Engineer: The target is a bacterial cyclophilin-like fold protein: MKIKITAGGRTLTATLEDNPTSRALMEKLPLTLPMMDLYGREMCYHFAEPLPTGMLTSKGYAVGDLAYWPPRHSLVILYRQNGEHFERQHMGHIDSGVGLFEGIGDTEVLFETAE

The starting binder is a nanobody: QVQLVESGGGVVQAGGSLRLSCAASGSSFEIEQTAWYRQAPGNVRRLVAAIDTESGFKNYEDSVRGRFTISRDNAENTVSLQMNSLKPEDTAIYYCNVVTFNPAYYRFKRSWGQGTQVTVSS

Folding the sequences together gives this model.
């Protein structure tokens, strides 16, 4: 599954894995989300209601990963590595250009299906 | 709802140290993240350091890594920034920042202190 992610006037593509969380996100698109820039590490949006999850992982993440953190219903873009391991639903990966989020601050992020 | 009180700014010679403190108070919220930002003249406000309340993981801007240390005192509900080996480039207004969660309304909010001036002279 492919999506487009637009922030700061630039559009990135991401590949989502087929799992309950990614399917739930796809059904909501297009979305414009007010994402917070947290910890100098992630862009984060908290859904009011939880998304369904499949298999959670506590393994290390890669820069560019998209994930869902259940305790706060959080969609996260992991744009910088800090060595933390945390339990999450891995959703997919931004193909390239995730570095645009470095220093961007709290901003609106547009999520759309790609084709 | 959250009030932030900053202290510890001032004027110091290059190579010196300062310790900033920020006390958070208020009701009906949980603190998710505490951070320090700075704004130099003519620049945007940028992250200096952040600490995750639950995990204790710390993140630093590259230019301060190894010189600055963020720490949190859970008993006092304060966060501190120890700034060592200060350089003229560290001159800025330093702002305490928190992200809070209000479970009664399922609301996340970013709140700022008033800022404290740090001036590093050569």

With residues numbered sequentially along each chain, where does it sit?

Analyst: Across the target's strands and loops. CDR1 meets target Tyr39 and Arg72, CDR2 faces Tyr39 and Asn82 through Glu84, and CDR3 covers Met36, His46 and Arg72. The framework reaches target Arg80. Every structure, gain, loss and tie here is computed, not measured.

Engineer: Take isoleucine 51 to valine with aspartate 52 to phenylalanine. Ile51 grazes target Tyr39; Asp52 lies against it, near target Glu84. Is this variant a weaker or stronger partner?

Analyst: Weaker, the prediction says. Phe52 removes a repulsion and still meets Tyr39, but binder Asn59 loses target Tyr39 and Asn82. The ring may disturb CDR2.

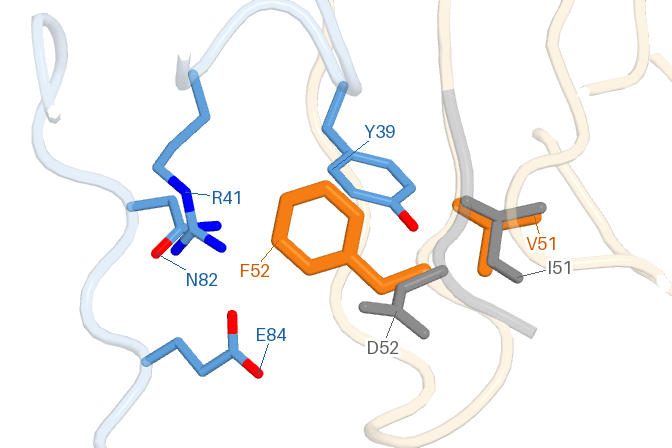
Aspartate 52 to phenylalanine and isoleucine 51 to valine, with old side chains gray, new ones orange, and target residues, including Tyr39 and Glu84, blue. In every panel, a dashed line is a polar contact in that particular model; the text counts only contacts that most of the models share.

Engineer: Phenylalanine 57 to glutamate, asparagine 59 to glutamate. Phe57 covers target Asn82 through Glu84; Asn59 touches Tyr39 and hydrogen-bonds to Asn82. Weaker than the running best, or stronger?

Analyst: Much weaker, by prediction. Glu57 trades its packing for probable repulsion from Glu84, and Glu59 loses the hydrogen bond.

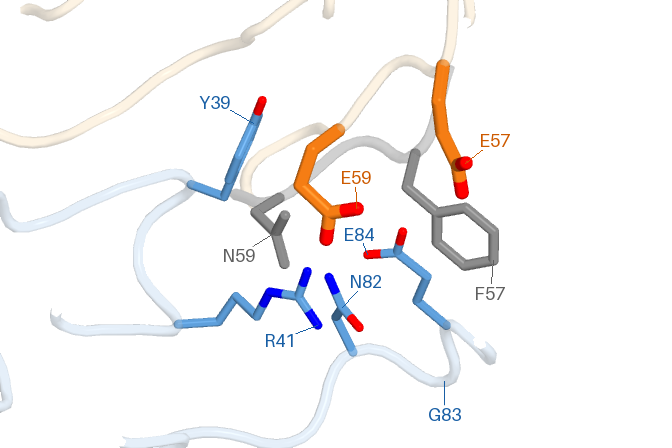
Phenylalanine 57 and asparagine 59 to glutamate, by target Asn82 and Glu84.

Engineer: Phenylalanine 108 to alanine, lysine 109 to glutamate. Phe108 rests on target His46 and Arg72; Lys109 brushes Met36. How does binding shift, if at all?

Analyst: Upward, in the model, making this the running best. Both new residues barely reach the target, but binder Phe101 now meets His46 and Tyr106 packs against Arg72. Removing a ring may let its neighbours settle, though neither mutation is isolated.

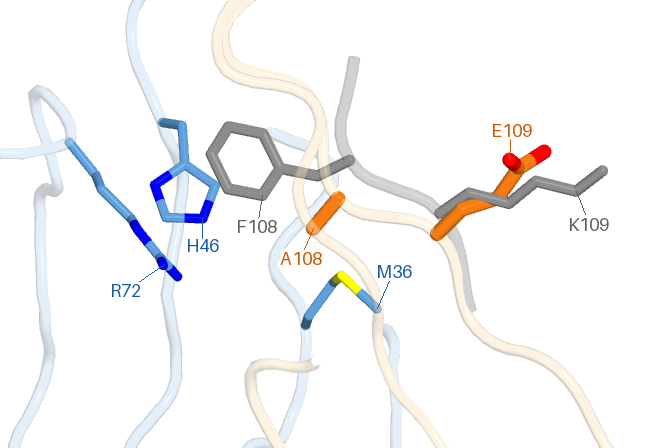
Phenylalanine 108 to alanine and lysine 109 to glutamate, by target Met36, His46 and Arg72.

Engineer: Glutamate 32 to tryptophan, phenylalanine 101 to glutamate. Glu32 bonds to target Tyr39 and Arg72; Phe101 lies on His46 and Arg72. Would this variant be preferred?

Analyst: No, the running best is predicted to bind far better. Trp32 reaches His46 and Arg72, but Glu101 makes no lasting contact, and binder Glu30 loses its salt bridge to Arg72. Tryptophan apparently cannot compensate.

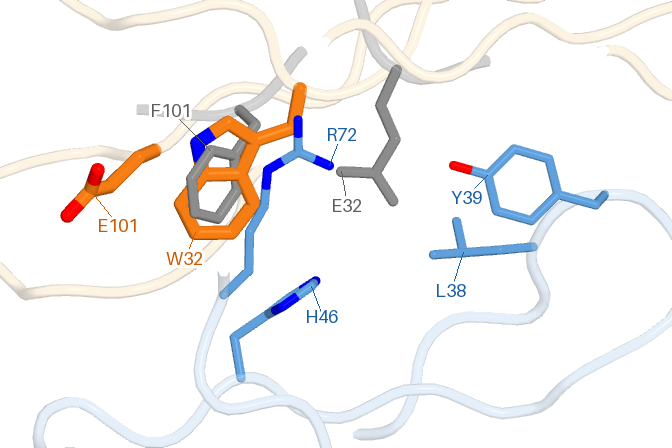
Glutamate 32 to tryptophan and phenylalanine 101 to glutamate, by target His46 and Arg72.

Engineer: Glu30 pairs with target Arg72, and Asn59 now hydrogen-bonds to target Gly40's backbone. Before I order glutamate 30 to lysine with asparagine 59 to isoleucine, does it hurt?

Analyst: Yes, predicted binding suffers badly. Lys30 probably repels Arg72, while Ile59 touches target Tyr39 but cannot supply the hydrogen bond.

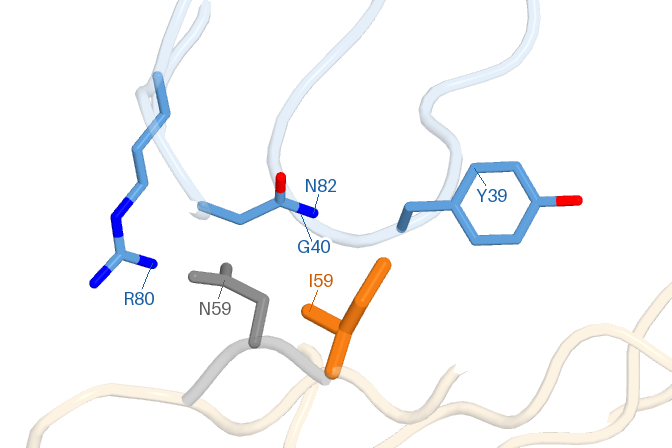
Asparagine 59 to isoleucine, by target Tyr39 and Gly40.

Engineer: Phenylalanine 101 to tryptophan, tyrosine 106 to glutamine. Their rings cover target His46, Arg72 and His73. Is binding preserved, improved or reduced?

Analyst: Sharply reduced, in the model. Trp101 keeps the old contacts, while Gln106 only skims the histidines. Losing tyrosine's broad face is the likelier cost.

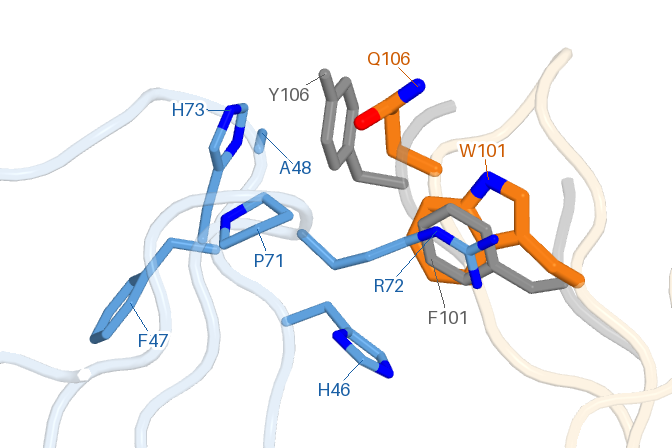
Phenylalanine 101 to tryptophan and tyrosine 106 to glutamine, by target His46, Arg72 and His73.

Engineer: Glutamine 33 to glutamate, aspartate 52 to lysine. Both touch target Tyr39, Gln33 bonding to its backbone, and Asp52 remains near Glu84. A weaker or stronger partner?

Analyst: Stronger, by prediction, so both carry forward. Glu33 keeps that bond and adds target Leu38. Lys52 forms a salt bridge with Glu84, despite target Arg41 nearby, and binder Ser55 also bonds to Glu84. Relieved repulsion may contribute, but credit cannot be divided.

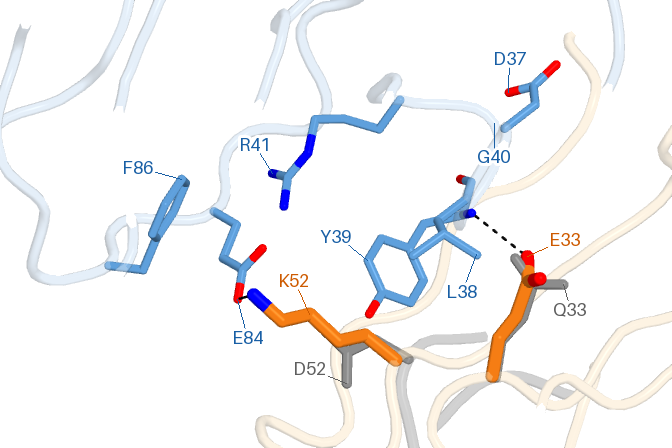
Glutamine 33 to glutamate and aspartate 52 to lysine, by target Leu38, Tyr39, Arg41 and Glu84.

Engineer: Glutamate 32 to isoleucine. Glu32 hydrogen-bonds to target Tyr39 and His46 and pairs with Arg72. Weaker or stronger?

Analyst: Stronger is the expectation, and it becomes the running best. Ile32 packs against Arg72, while binder Glu54 takes over the salt bridge, escaping target Glu84. The arginine seemingly gains a greasy neighbour without losing a charged partner.

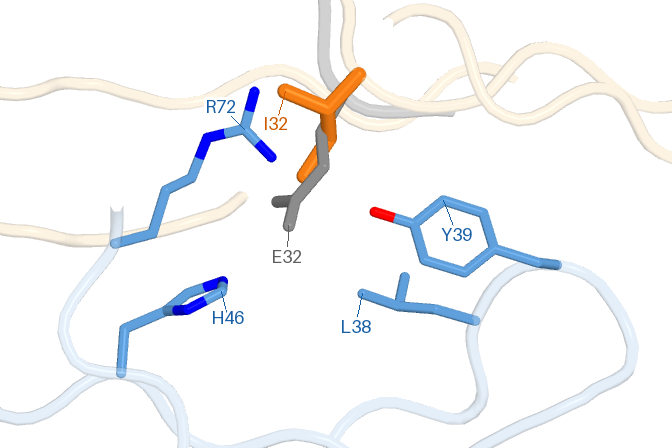
Glutamate 32 to isoleucine, by target Tyr39, His46 and Arg72.

Engineer: Isoleucine 32 to tyrosine, phenylalanine 101 to valine. Both lean on target Arg72, and Phe101 on His46 too. How does binding shift?

Analyst: Steeply downward, in the model. Tyr32 adds target Leu38 and bonds to His46, but Val101 loses steady contact and binder Glu54 loses Arg72. Valine may be too short.

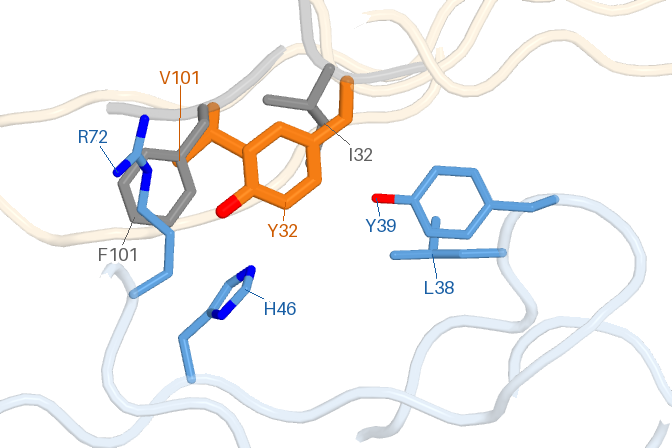
Isoleucine 32 to tyrosine and phenylalanine 101 to valine, by target Leu38, His46 and Arg72.

Engineer: Isoleucine 32 to valine, lysine 52 to arginine. Ile32 touches target Arg72; Lys52 touches Tyr39 and pairs with Glu84. Would this be preferred?

Analyst: No, neither is predicted to bind better. These conservative mutations keep the same contacts, and the running best stays.

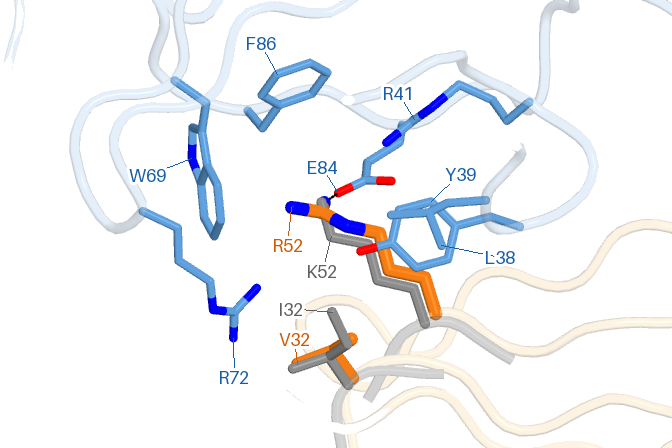
Isoleucine 32 to valine and lysine 52 to arginine, by target Tyr39, Arg72 and Glu84.

Engineer: Before I order phenylalanine 57 to threonine, replacing the ring over target Asn82 through Glu84, does it hurt?

Analyst: No, it is computed as essentially neutral and is not adopted. Thr57 touches only Asn82, so the ring seems dispensable.

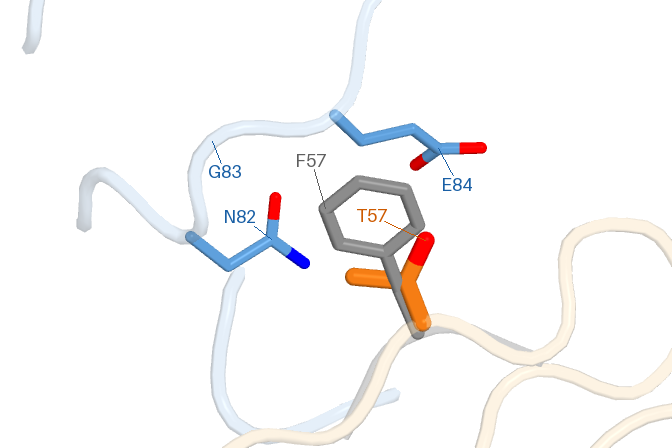
Phenylalanine 57 to threonine, by target Asn82, Gly83 and Glu84.

Engineer: Lysine 52 to asparagine, phenylalanine 57 to valine. Both touch target Glu84, Lys52 through a salt bridge. Preserved, improved or reduced?

Analyst: Preserved, by prediction, leaving the running best unchanged. Asn52 keeps target Tyr39, and Val57 touches Asn82 and Glu84. The salt bridge and binder Ser55's hydrogen bond vanish, so avoiding an acid at 52 may matter more than supplying a base.

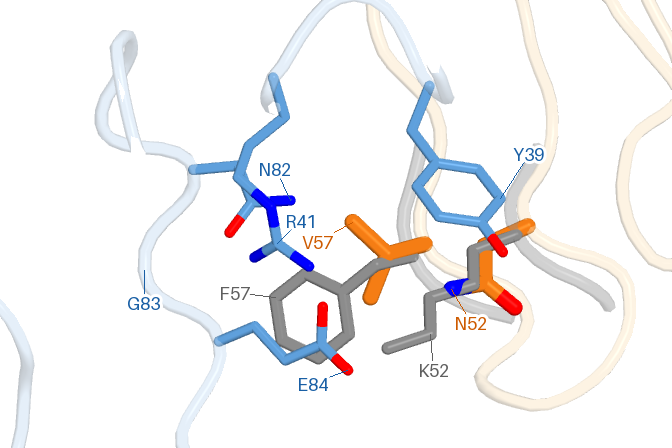
Lysine 52 to asparagine and phenylalanine 57 to valine, by target Tyr39, Asn82 and Glu84.

Engineer: Alanine 108 to glycine, arginine 110 to serine. Both now touch target Met36; Arg110 also bonds to target Asp37's backbone and pairs with target Asp106. A weaker or stronger partner?

Analyst: Far weaker, it is predicted. Both replacements merely graze Met36, and serine makes neither polar link. That probably removes an anchor, though glycine could also loosen CDR3.

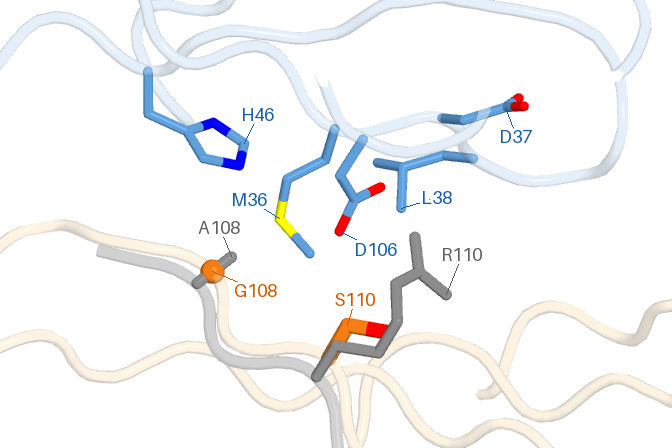
Alanine 108 to glycine and arginine 110 to serine, by target Met36, Asp37 and Asp106.

Engineer: Isoleucine 51 to leucine, phenylalanine 101 to aspartate. Ile51 brushes target Tyr39; Phe101 spans His46 and Arg72. Weaker or stronger?

Analyst: Much weaker, in the model. Leu51 has no steady contact. Asp101 pairs with Arg72 but abandons His46, and binder Ile32 and Glu54 lose Arg72. Charge seems a poor substitute for the ring.

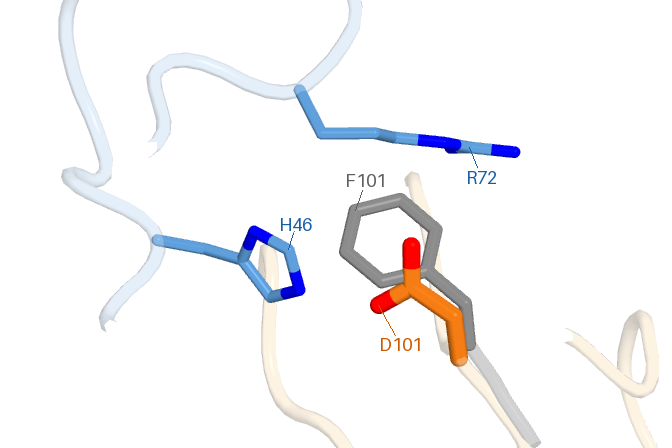
Phenylalanine 101 to aspartate, by target His46 and Arg72.

Engineer: Lysine 52 to tyrosine, asparagine 59 to tyrosine. Lys52 meets target Tyr39 and Glu84; Asn59 now bonds to Tyr39's backbone. How does binding shift?

Analyst: Predicted binding falls steeply. Tyr52 keeps the packing without the salt bridge. Tyr59 bonds to target Arg80, but binder Tyr60 loses its backbone bond there, and Ala50 loses Tyr39. The rings may crowd this surface.

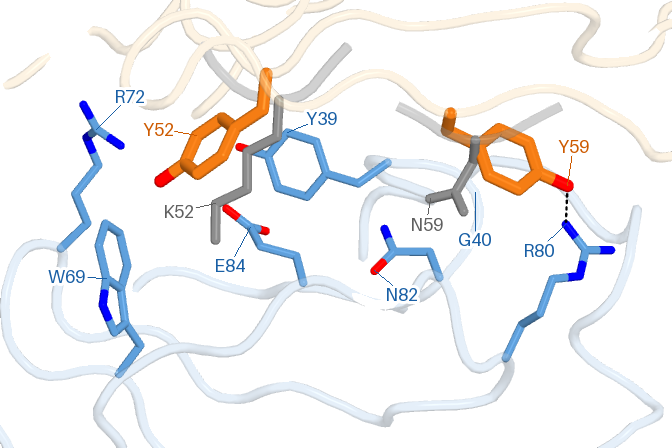
Lysine 52 and asparagine 59 to tyrosine, by target Tyr39, Arg80 and Glu84.

Engineer: Isoleucine 32 to asparagine, alanine 50 to aspartate. They rest on target Arg72 and Tyr39 respectively. Would this be preferred?

Analyst: No, the running best is expected to bind far better. Asn32 hydrogen-bonds to Arg72, but binder Glu54 loses its bridge there. Asp50 stays against Tyr39, where burying a charge could be costly.

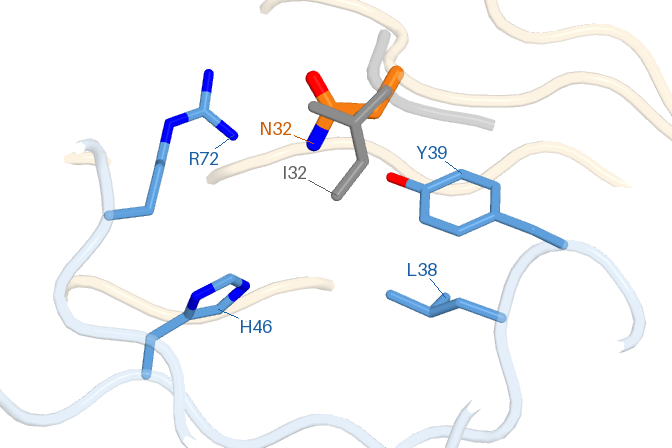
Isoleucine 32 to asparagine, by target His46 and Arg72.

Engineer: Which design is best overall?

Analyst: The one carrying Ile32, Glu33, Lys52, Ala108 and Glu109, predicted to bind far better than the start, with a confidently modelled interface: QVQLVESGGGVVQAGGSLRLSCAASGSSFEIIETAWYRQAPGNVRRLVAAIKTESGFKNYEDSVRGRFTISRDNAENTVSLQMNSLKPEDTAIYYCNVVTFNPAYYRAERSWGQGTQVTVSS

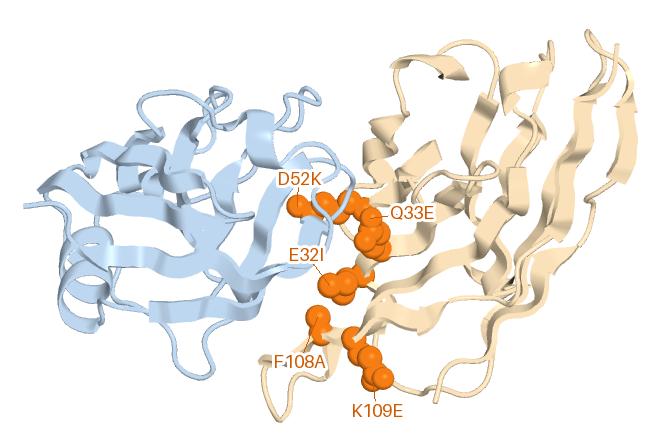
The final complex, target pale blue and binder pale orange, with changed side chains as orange spheres.

Engineer: What does this target want from a binder?

Analyst: Around target Arg72, His46 and His73, the predictions favor acids at binder positions 30 and 54, isoleucine or valine at 32, and rings at 101 and 106. Along target Met36 through Tyr39, they favor alanine at 108 and 50, backbone hydrogen bonds from Glu33 and Asn59, and Arg110 reaching target Asp106. Near target Glu84, binder position 52 accepts lysine, arginine or asparagine, and 57 tolerates smaller neutral residues.

They disfavor a positive charge at 30, acids at 50, 52 or 57, rings at 32, 52 or 59, and shrinking 101, 106 or 110. Most of that evidence comes from paired mutations, so individual contributions remain inferences.